A nanobody against the chaperone HscB

The nanobody covers a helical face of HscB from Candidatus Enterovibrio escacola, where a hydrophobic patch of leucines, methionine and phenylalanine lies between a histidine and several charged side chains.

Target sequence: MISLKGLELCDEQQMMTDHEFLLQQMELRKELEEIAESDEPNLLLFDFEKKTNSIHKELLSELADAFDDACYVAAATLVSKLKFLVKLKQEIERIEDRLLD

Starting nanobody: EVQLVESGGGLVQPGGSLRLSCAASGRTSSIYAMGWFRQAPGQEREFVALILWSTGSTDYSDSAKGRFTISRDNAKNTVYLQMNSLKPEDTGVYFCAALASDPDPELYWGQGTQVTVSS

Here is the predicted structure of the unmutated complex.
Amino acid sequence: MISLKGLELCDEQQMMTDHEFLLQQMELRKELEEIAESDEPNLLLFDFEKKTNSIHKELLSELADAFDDACYVAAATLVSKLKFLVKLKQEIERIEDRLLD
Amino acid sequence: EVQLVESGGGLVQPGGSLRLSCAASGRTSSIYAMGWFRQAPGQEREFVALILWSTGSTDYSDSAKGRFTISRDNAKNTVYLQMNSLKPEDTGVYFCAALASDPDPELYWGQGTQVTVSS
């Protein structure tokens, strides 16, 4: 198979636009702050982590597809988006550590 | 880190208008998006409007569409929310929010400005 970078039109349609992704990130962080201050943080955090893992898994799947299709610009965008999820997971872990004390 | 200061809230009659401002300071070059959320007493903080910093593209909640306009002034690192045709259900504390890197992505909030729509 011949893959010529920059000569092939990649499918740039994604499940979520940058606009929607950034709003999702703002909403997730707002929710996490509310969970940390809630009456039942351990229970709510468990469900929140499951939601975050699902979003992360979807982005990883999109990244794998982008690499398979040799869509390296799209892959770079997806790597940037993944950094938001990595940071969010770090914040979840920080809150979990605080709750165990 | 980014600091956000809202202003422009107040008391207004139904059908009136208000313009909210949010001045950002600190590491403002790292802002990805800014927006407005609002909170009525006893309610969760809800999304109102969003503007992407790189493109100027905007999005609105269903309740804001057609009545509110978010805009920005990059030179002043300020976002505005023009609120027209205000209704009593728009009453609440309006919070400015910014999603920015410092050095990792973080969400910043202002302290809020009160908007009261009352006949």

All structures and binding effects here, however reasonable they look, are computed and not measured. Numbering runs sequentially along each chain, without an antibody numbering scheme. Each step makes substitutions in the nanobody's parent sequence, the best design so far, and is judged against it.

Step 1. Problem: S101 in CDR3 has no lasting contact with the target. What does S to V at position 101 do? Solution: The substitution is computed to be unfavorable, and the nanobody can no longer be placed with confidence. Contacts offer no explanation, though a branched side chain may disturb the loop.

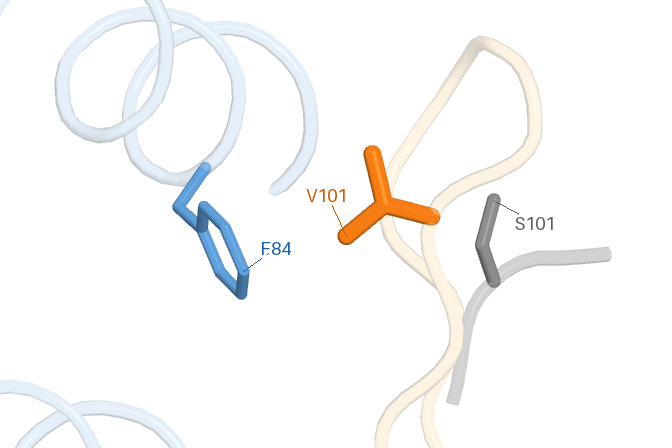
S to V at position 101 near target F84, with the old side chain gray, the new one orange and target residues blue. Dashes in these pictures mark polar contacts in a single prediction; the text follows the consensus of the predictions, so the two can differ.

Step 2. Problem: In CDR3, P105 rests on target F84 and K87, and L107 on target M26, R29 and K30. What follows from P to M at position 105 with L to S at position 107? Solution: The pair is expected to hurt. No reliable pose emerges. Losing proline's rigidity or leucine's nonpolar bulk could each be responsible.

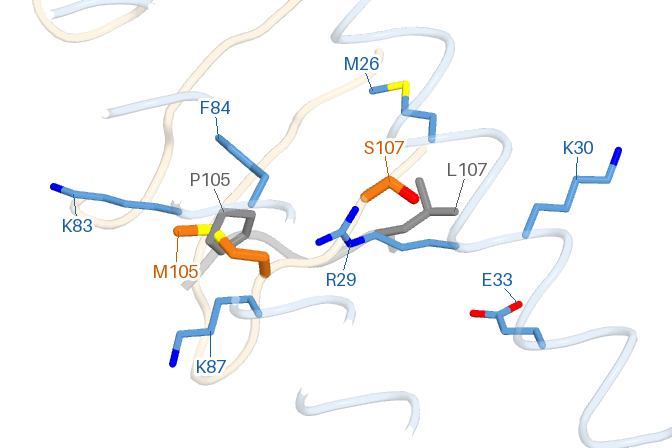
P to M at position 105 and L to S at position 107, with target M26, R29, K30, F84 and K87.

Step 3. Problem: Can L to V at position 107, alone, preserve the packing against target M26, R29 and K30? Solution: The predicted effect is negative, and the binding geometry becomes uncertain. Valine is hydrophobic but shorter, so it probably cannot span the methionine and the nonpolar stems of the basic residues as leucine does.

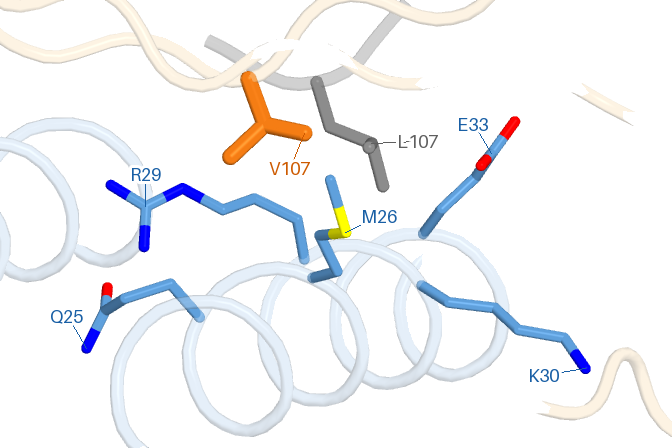
L to V at position 107, with target M26, R29 and K30.

Step 4. Problem: T58 in CDR2 only grazes target H19. How does T to E at position 58 fare? Solution: It is predicted to be deleterious, with no dependable pose. So faint an original contact does little to explain why.

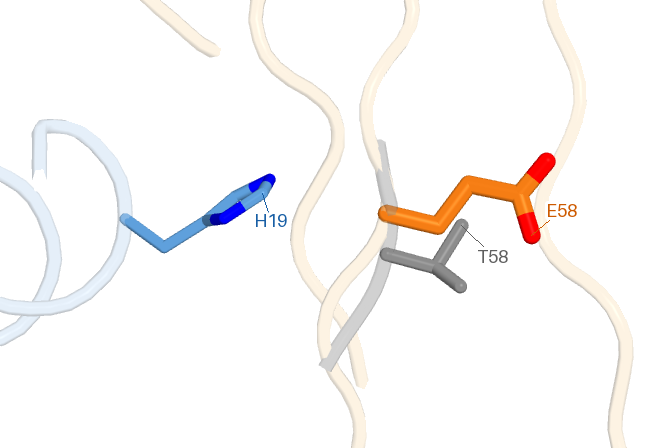
T to E at position 58, with target H19.

Step 5. Problem: In CDR2, L52 lies against target H19 and L22, and D59 against H19. What about L to I at position 52 with D to N at position 59? Solution: This variant is predicted to bind more weakly, and its placement is unclear. Both changes are conservative, but either the altered branching or the lost charge may spoil the fit around the histidine.

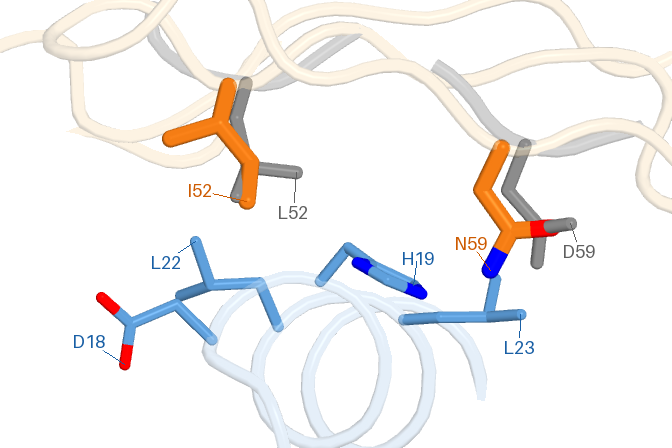
L to I at position 52 and D to N at position 59, with target H19 and L22.

Step 6. Problem: Y32 in CDR1 meets target L22 and F84, while L50 in CDR2 meets target H19, L23 and M26. What comes of Y to M at position 32 with L to Y at position 50? Solution: Together they are computed to be unfavorable. Without a trustworthy pose, we can only suspect that one site misses its ring or the other lacks room for one.

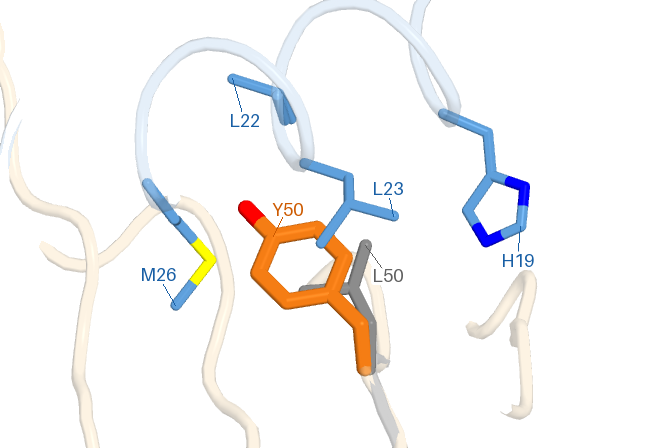
L to Y at position 50, overlaid on the parent's pose, with target H19, L22, L23 and M26.

Step 7. Problem: L99 in CDR3 touches target L22, M26 and F84, and L107 shares M26. What happens with L to M at position 99 and L to N at position 107? Solution: The combination is expected to hurt and leaves the pose unresolved. A polar amide seems a poor partner for methionine, although the change at 99 may contribute too.

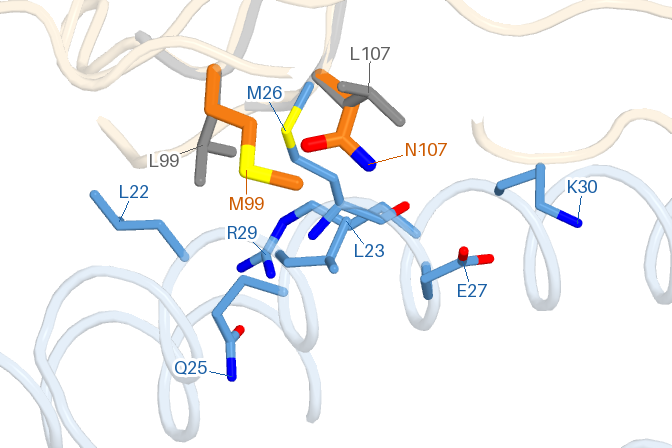
L to M at position 99 and L to N at position 107, overlaid on the parent's pose, with target L22, M26, R29 and K30.

Step 8. Problem: In CDR2, T55 makes no persistent target contact and T58 just brushes target H19. What is the effect of T to D at position 55 with T to S at position 58? Solution: The pair is predicted to be beneficial, and this becomes the parent sequence. D55 stays off the target and S58 still skims H19, so contacts do not account for the gain. An effect on loop shape is possible.

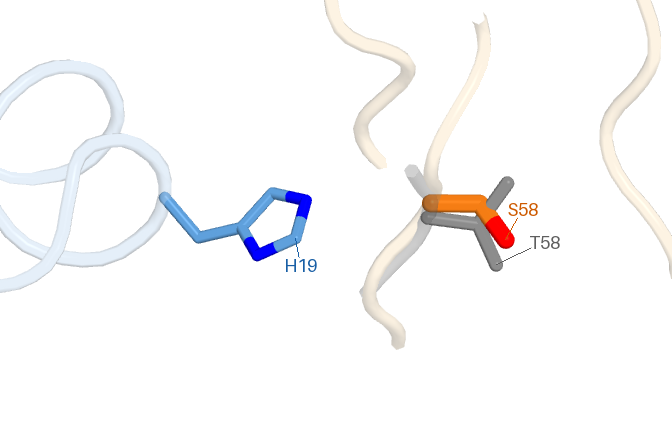
T to S at position 58, with target H19.

Step 9. Problem: Y32 packs against target L22 and F84, and L99 now against M26 and F84. How do Y to W at position 32 and L to M at position 99 perform? Solution: The predicted effect is strongly negative. Yet W32 and M99 keep those partners, M99 adds target Q25, and P105 reaches target K83. Additional contacts need not mean a better fit, and the larger ring or longer chain may be awkward to accommodate.

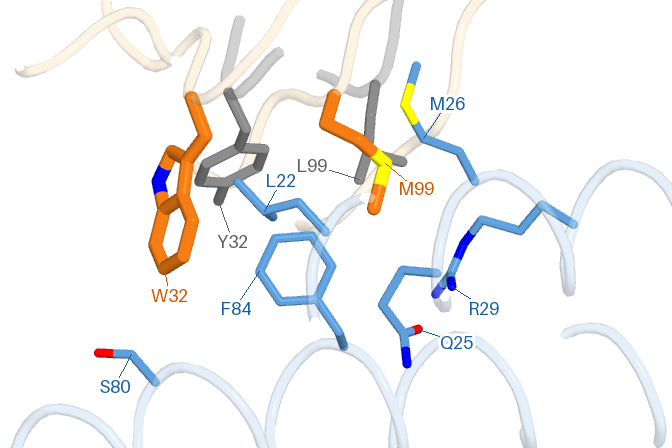
Y to W at position 32 and L to M at position 99, with target L22, Q25, M26 and F84.

Step 10. Problem: A97 in CDR3 scarcely reaches target M26, which L107 covers along with R29 and K30. What do A to P at position 97 and L to F at position 107 bring? Solution: The variant is predicted to bind much more weakly and has no convincing pose. Proline may distort the base of the loop, or phenylalanine may crowd the target helix.

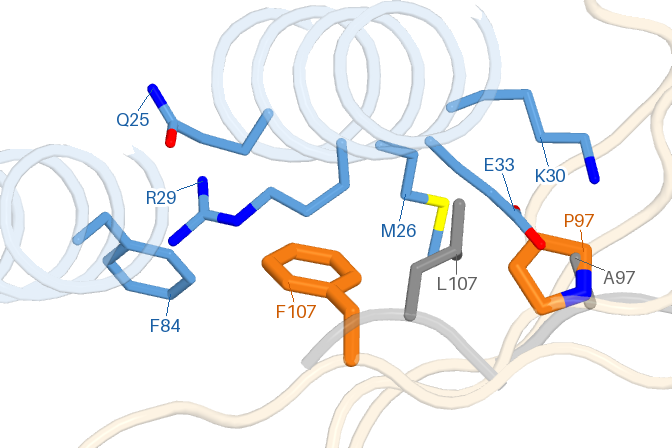
A to P at position 97 and L to F at position 107, with target M26, R29 and K30.

Step 11. Problem: Y32 contacts target L22 and F84, and L107 target M26, R29 and K30. What if we combine Y to I at position 32 with L to V at position 107? Solution: This is computed to be unfavorable. I32 loses steady contact, and V107 keeps M26 and R29 but not K30. In the framework, F37 leaves target K30 and W109 loses its hydrogen bond to target E33, while the nanobody's E106 approaches the like-charged target E91. The smaller side chains seem to loosen the wider interface.

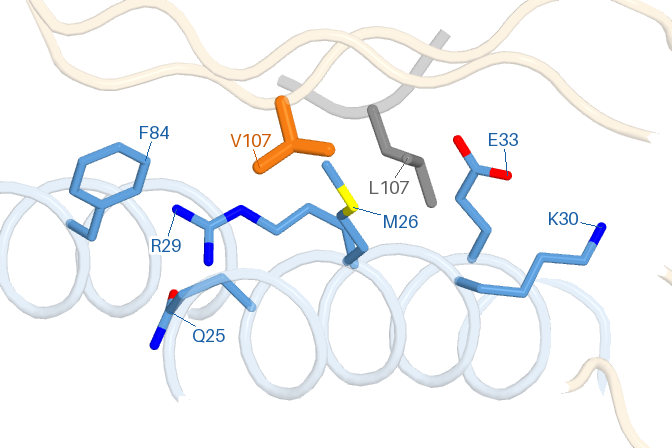
L to V at position 107, with target M26, R29, K30 and E33.

Step 12. Problem: E106 in CDR3 makes only a glancing contact with target R29. What does E to P at position 106 do? Solution: It is predicted to be strongly deleterious, and no credible pose remains. A second proline directly after P105 probably constrains the backbone that positions L107.

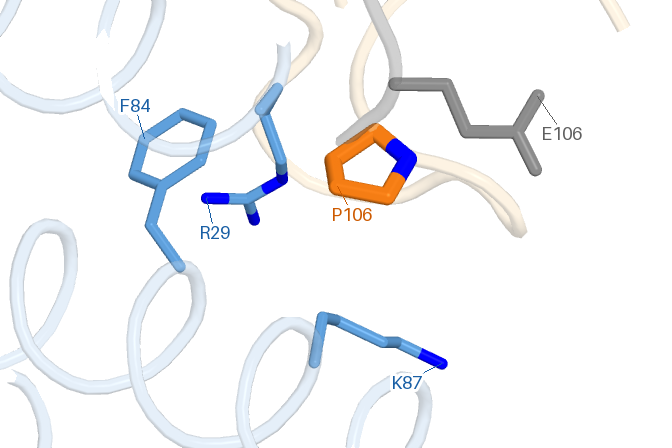
E to P at position 106, with target R29, F84 and K87.

Step 13. Problem: A97 hardly touches target M26, while D104 in CDR3 packs and forms a salt bridge with target K87. What results from A to V at position 97 with D to W at position 104? Solution: The substitutions are expected to hurt. V97 now presses on M26, and W104 trades K87 for target K83 and V86. L50 also loses target L23, and L52 target L22. The new packing apparently cannot repay these losses and the broken salt bridge.

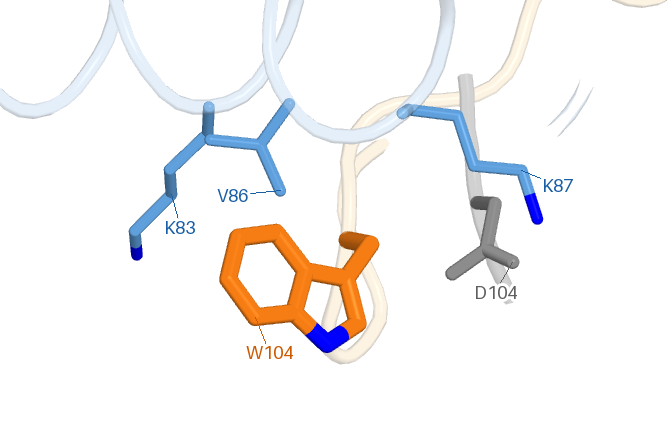
D to W at position 104, with target K83, V86 and K87.

Step 14. Problem: S58 lightly touches target H19, and L107 sits on target M26, R29 and K30. How does S to T at position 58 fare with L to F at position 107? Solution: The predicted effect is strongly negative, with the pose in doubt. Phenylalanine is the likelier culprit, since it also appears in step 10 and earlier designs tolerate T58, but it is never tested alone.

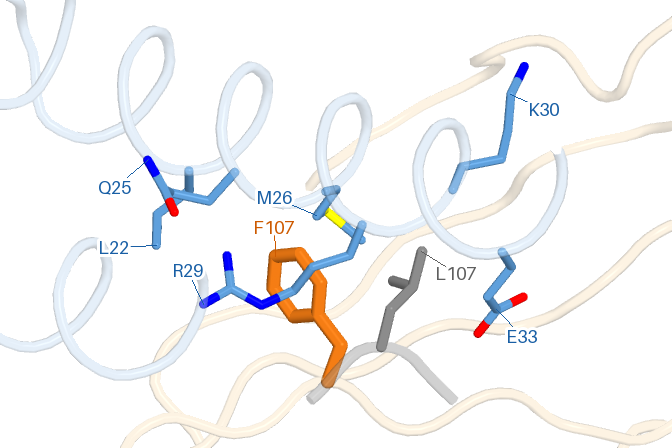
L to F at position 107, with target M26, R29 and K30.

Step 15. Problem: A33 in CDR1 lies against target L22. What follows from A to V at position 33? Solution: The substitution is computed to be favorable and enters the parent sequence. V33 keeps L22 and also reaches target M26, so its extra methyl groups probably fill a small gap over the hydrophobic patch.

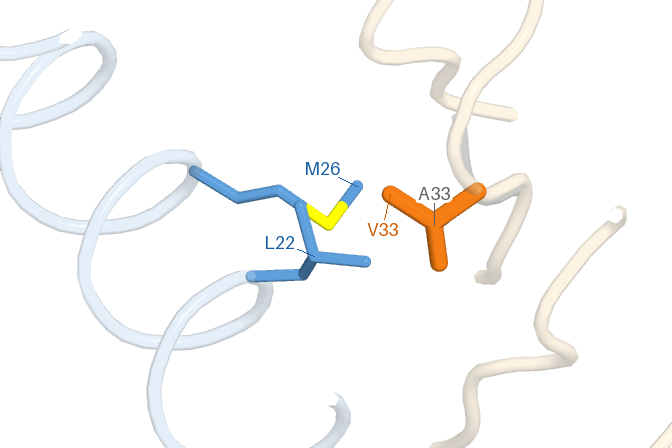
A to V at position 33, with target L22 and M26.

Step 16. Problem: S58 skims target H19. P105 rests on target F84 and K87 and makes a backbone hydrogen bond to target R29. What about S to D at position 58 with P to V at position 105? Solution: The pair is predicted to be roughly neutral and is not kept. D58 remains peripheral, while V105 retains proline's contacts and adds packing on R29. D104 gains a salt bridge to target R94 but loses its packing on K87. These shifts may cancel.

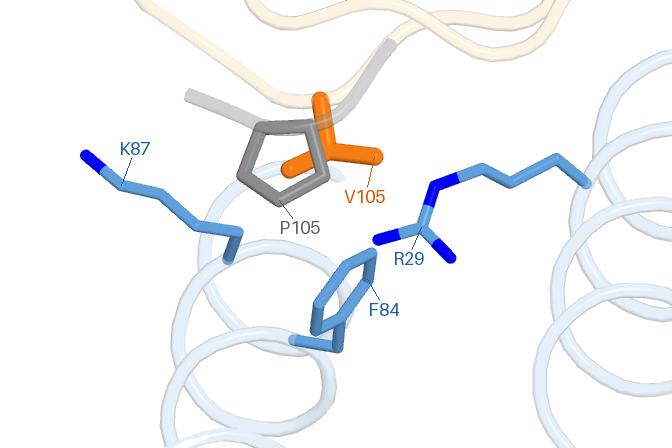
P to V at position 105, with target R29, F84 and K87.

Step 17. Problem: V33 touches target L22 and M26, and D104 pairs with target K87. What comes of V to L at position 33 with D to W at position 104? Solution: Binding is predicted to be much weaker, and the nanobody's position is uncertain. Leucine may overfill the gap, and tryptophan cannot form the salt bridge, but their shares cannot be separated.

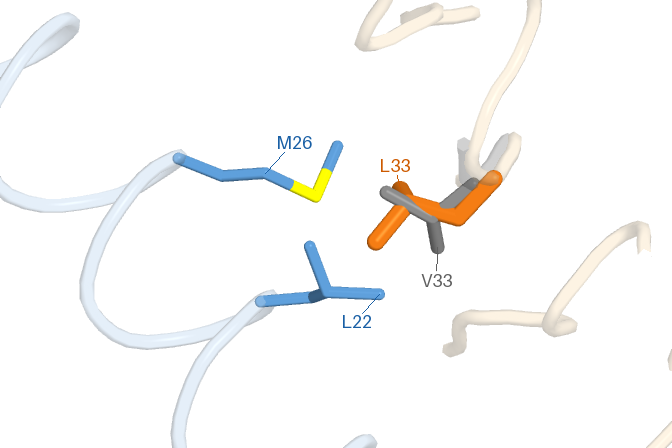
V to L at position 33, overlaid on the parent's pose, with target L22 and M26.

Step 18. Problem: In this parent sequence, neither M34 in CDR1 nor E106 has a stable target contact. What do M to V at position 34 and E to T at position 106 do? Solution: They are expected to help, and both are carried forward. Neither new residue engages the target, so any reason is speculative. V34 may adjust the support beneath CDR1, or T106 may remove occasional repulsion from target E91.

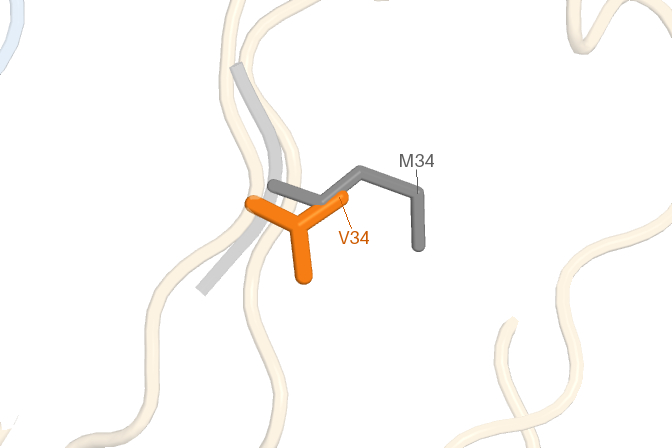
M to V at position 34, with no target residue near enough to draw.

Step 19. Problem: L52 now touches target H19, and L107 still covers target M26, R29 and K30. What is the effect of L to H at position 52 with L to Q at position 107? Solution: The pair is computed to be highly unfavorable and yields no reliable pose. Both substitutions put polar groups where leucines pack, which plausibly costs hydrophobic contact.

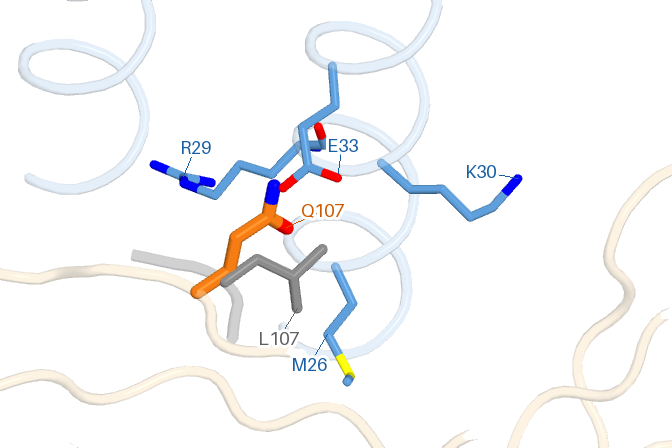
L to Q at position 107, overlaid on the parent's pose, with target M26, R29 and K30.

The best design comes from step 18 and combines V33, V34, D55, S58 and T106. Its modelled interface is confident, and it is predicted to bind much more tightly than the starting nanobody.

Final nanobody: EVQLVESGGGLVQPGGSLRLSCAASGRTSSIYVVGWFRQAPGQEREFVALILWSDGSSDYSDSAKGRFTISRDNAKNTVYLQMNSLKPEDTGVYFCAALASDPDPTLYWGQGTQVTVSS

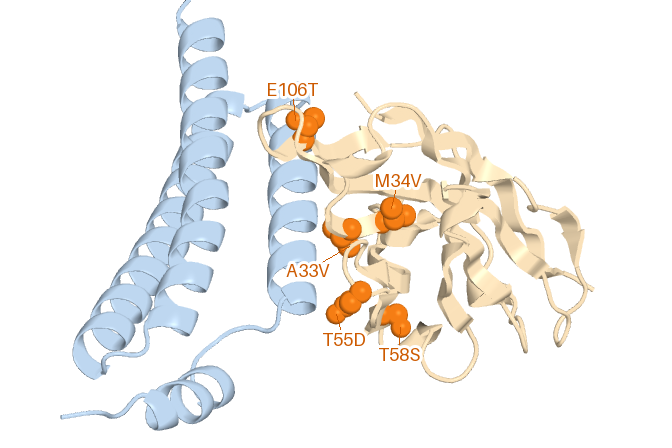
The final complex, with the target pale blue, the nanobody pale orange and side chains that differ from the start as orange spheres.

What does this target want? The predictions favor closely fitted nonpolar side chains over its L22, L23, M26 and F84. The nanobody supplies aromatic Y32, compact V33, leucines at 50 and 99, and framework F37 and F47, while L52 and D59 meet target H19. Position 107 favors leucine across target M26, R29 and K30, as every variant with a smaller, polar or aromatic residue there is predicted to bind more weakly.

At the charged rim, the predictions favor an acidic residue at 104 for target K87 and a compact one, proline or perhaps valine, at 105. Framework R45 and W109 hydrogen bond to target K30 and E33, respectively. Away from direct packing, D55 with S58 and V34 with T106 are favored as pairs. The predictions argue against valine at 101, glutamate at 58 and proline at 106 and, less certainly because they come with other substitutions, against tryptophan at 32 or 104 and leucine at 33.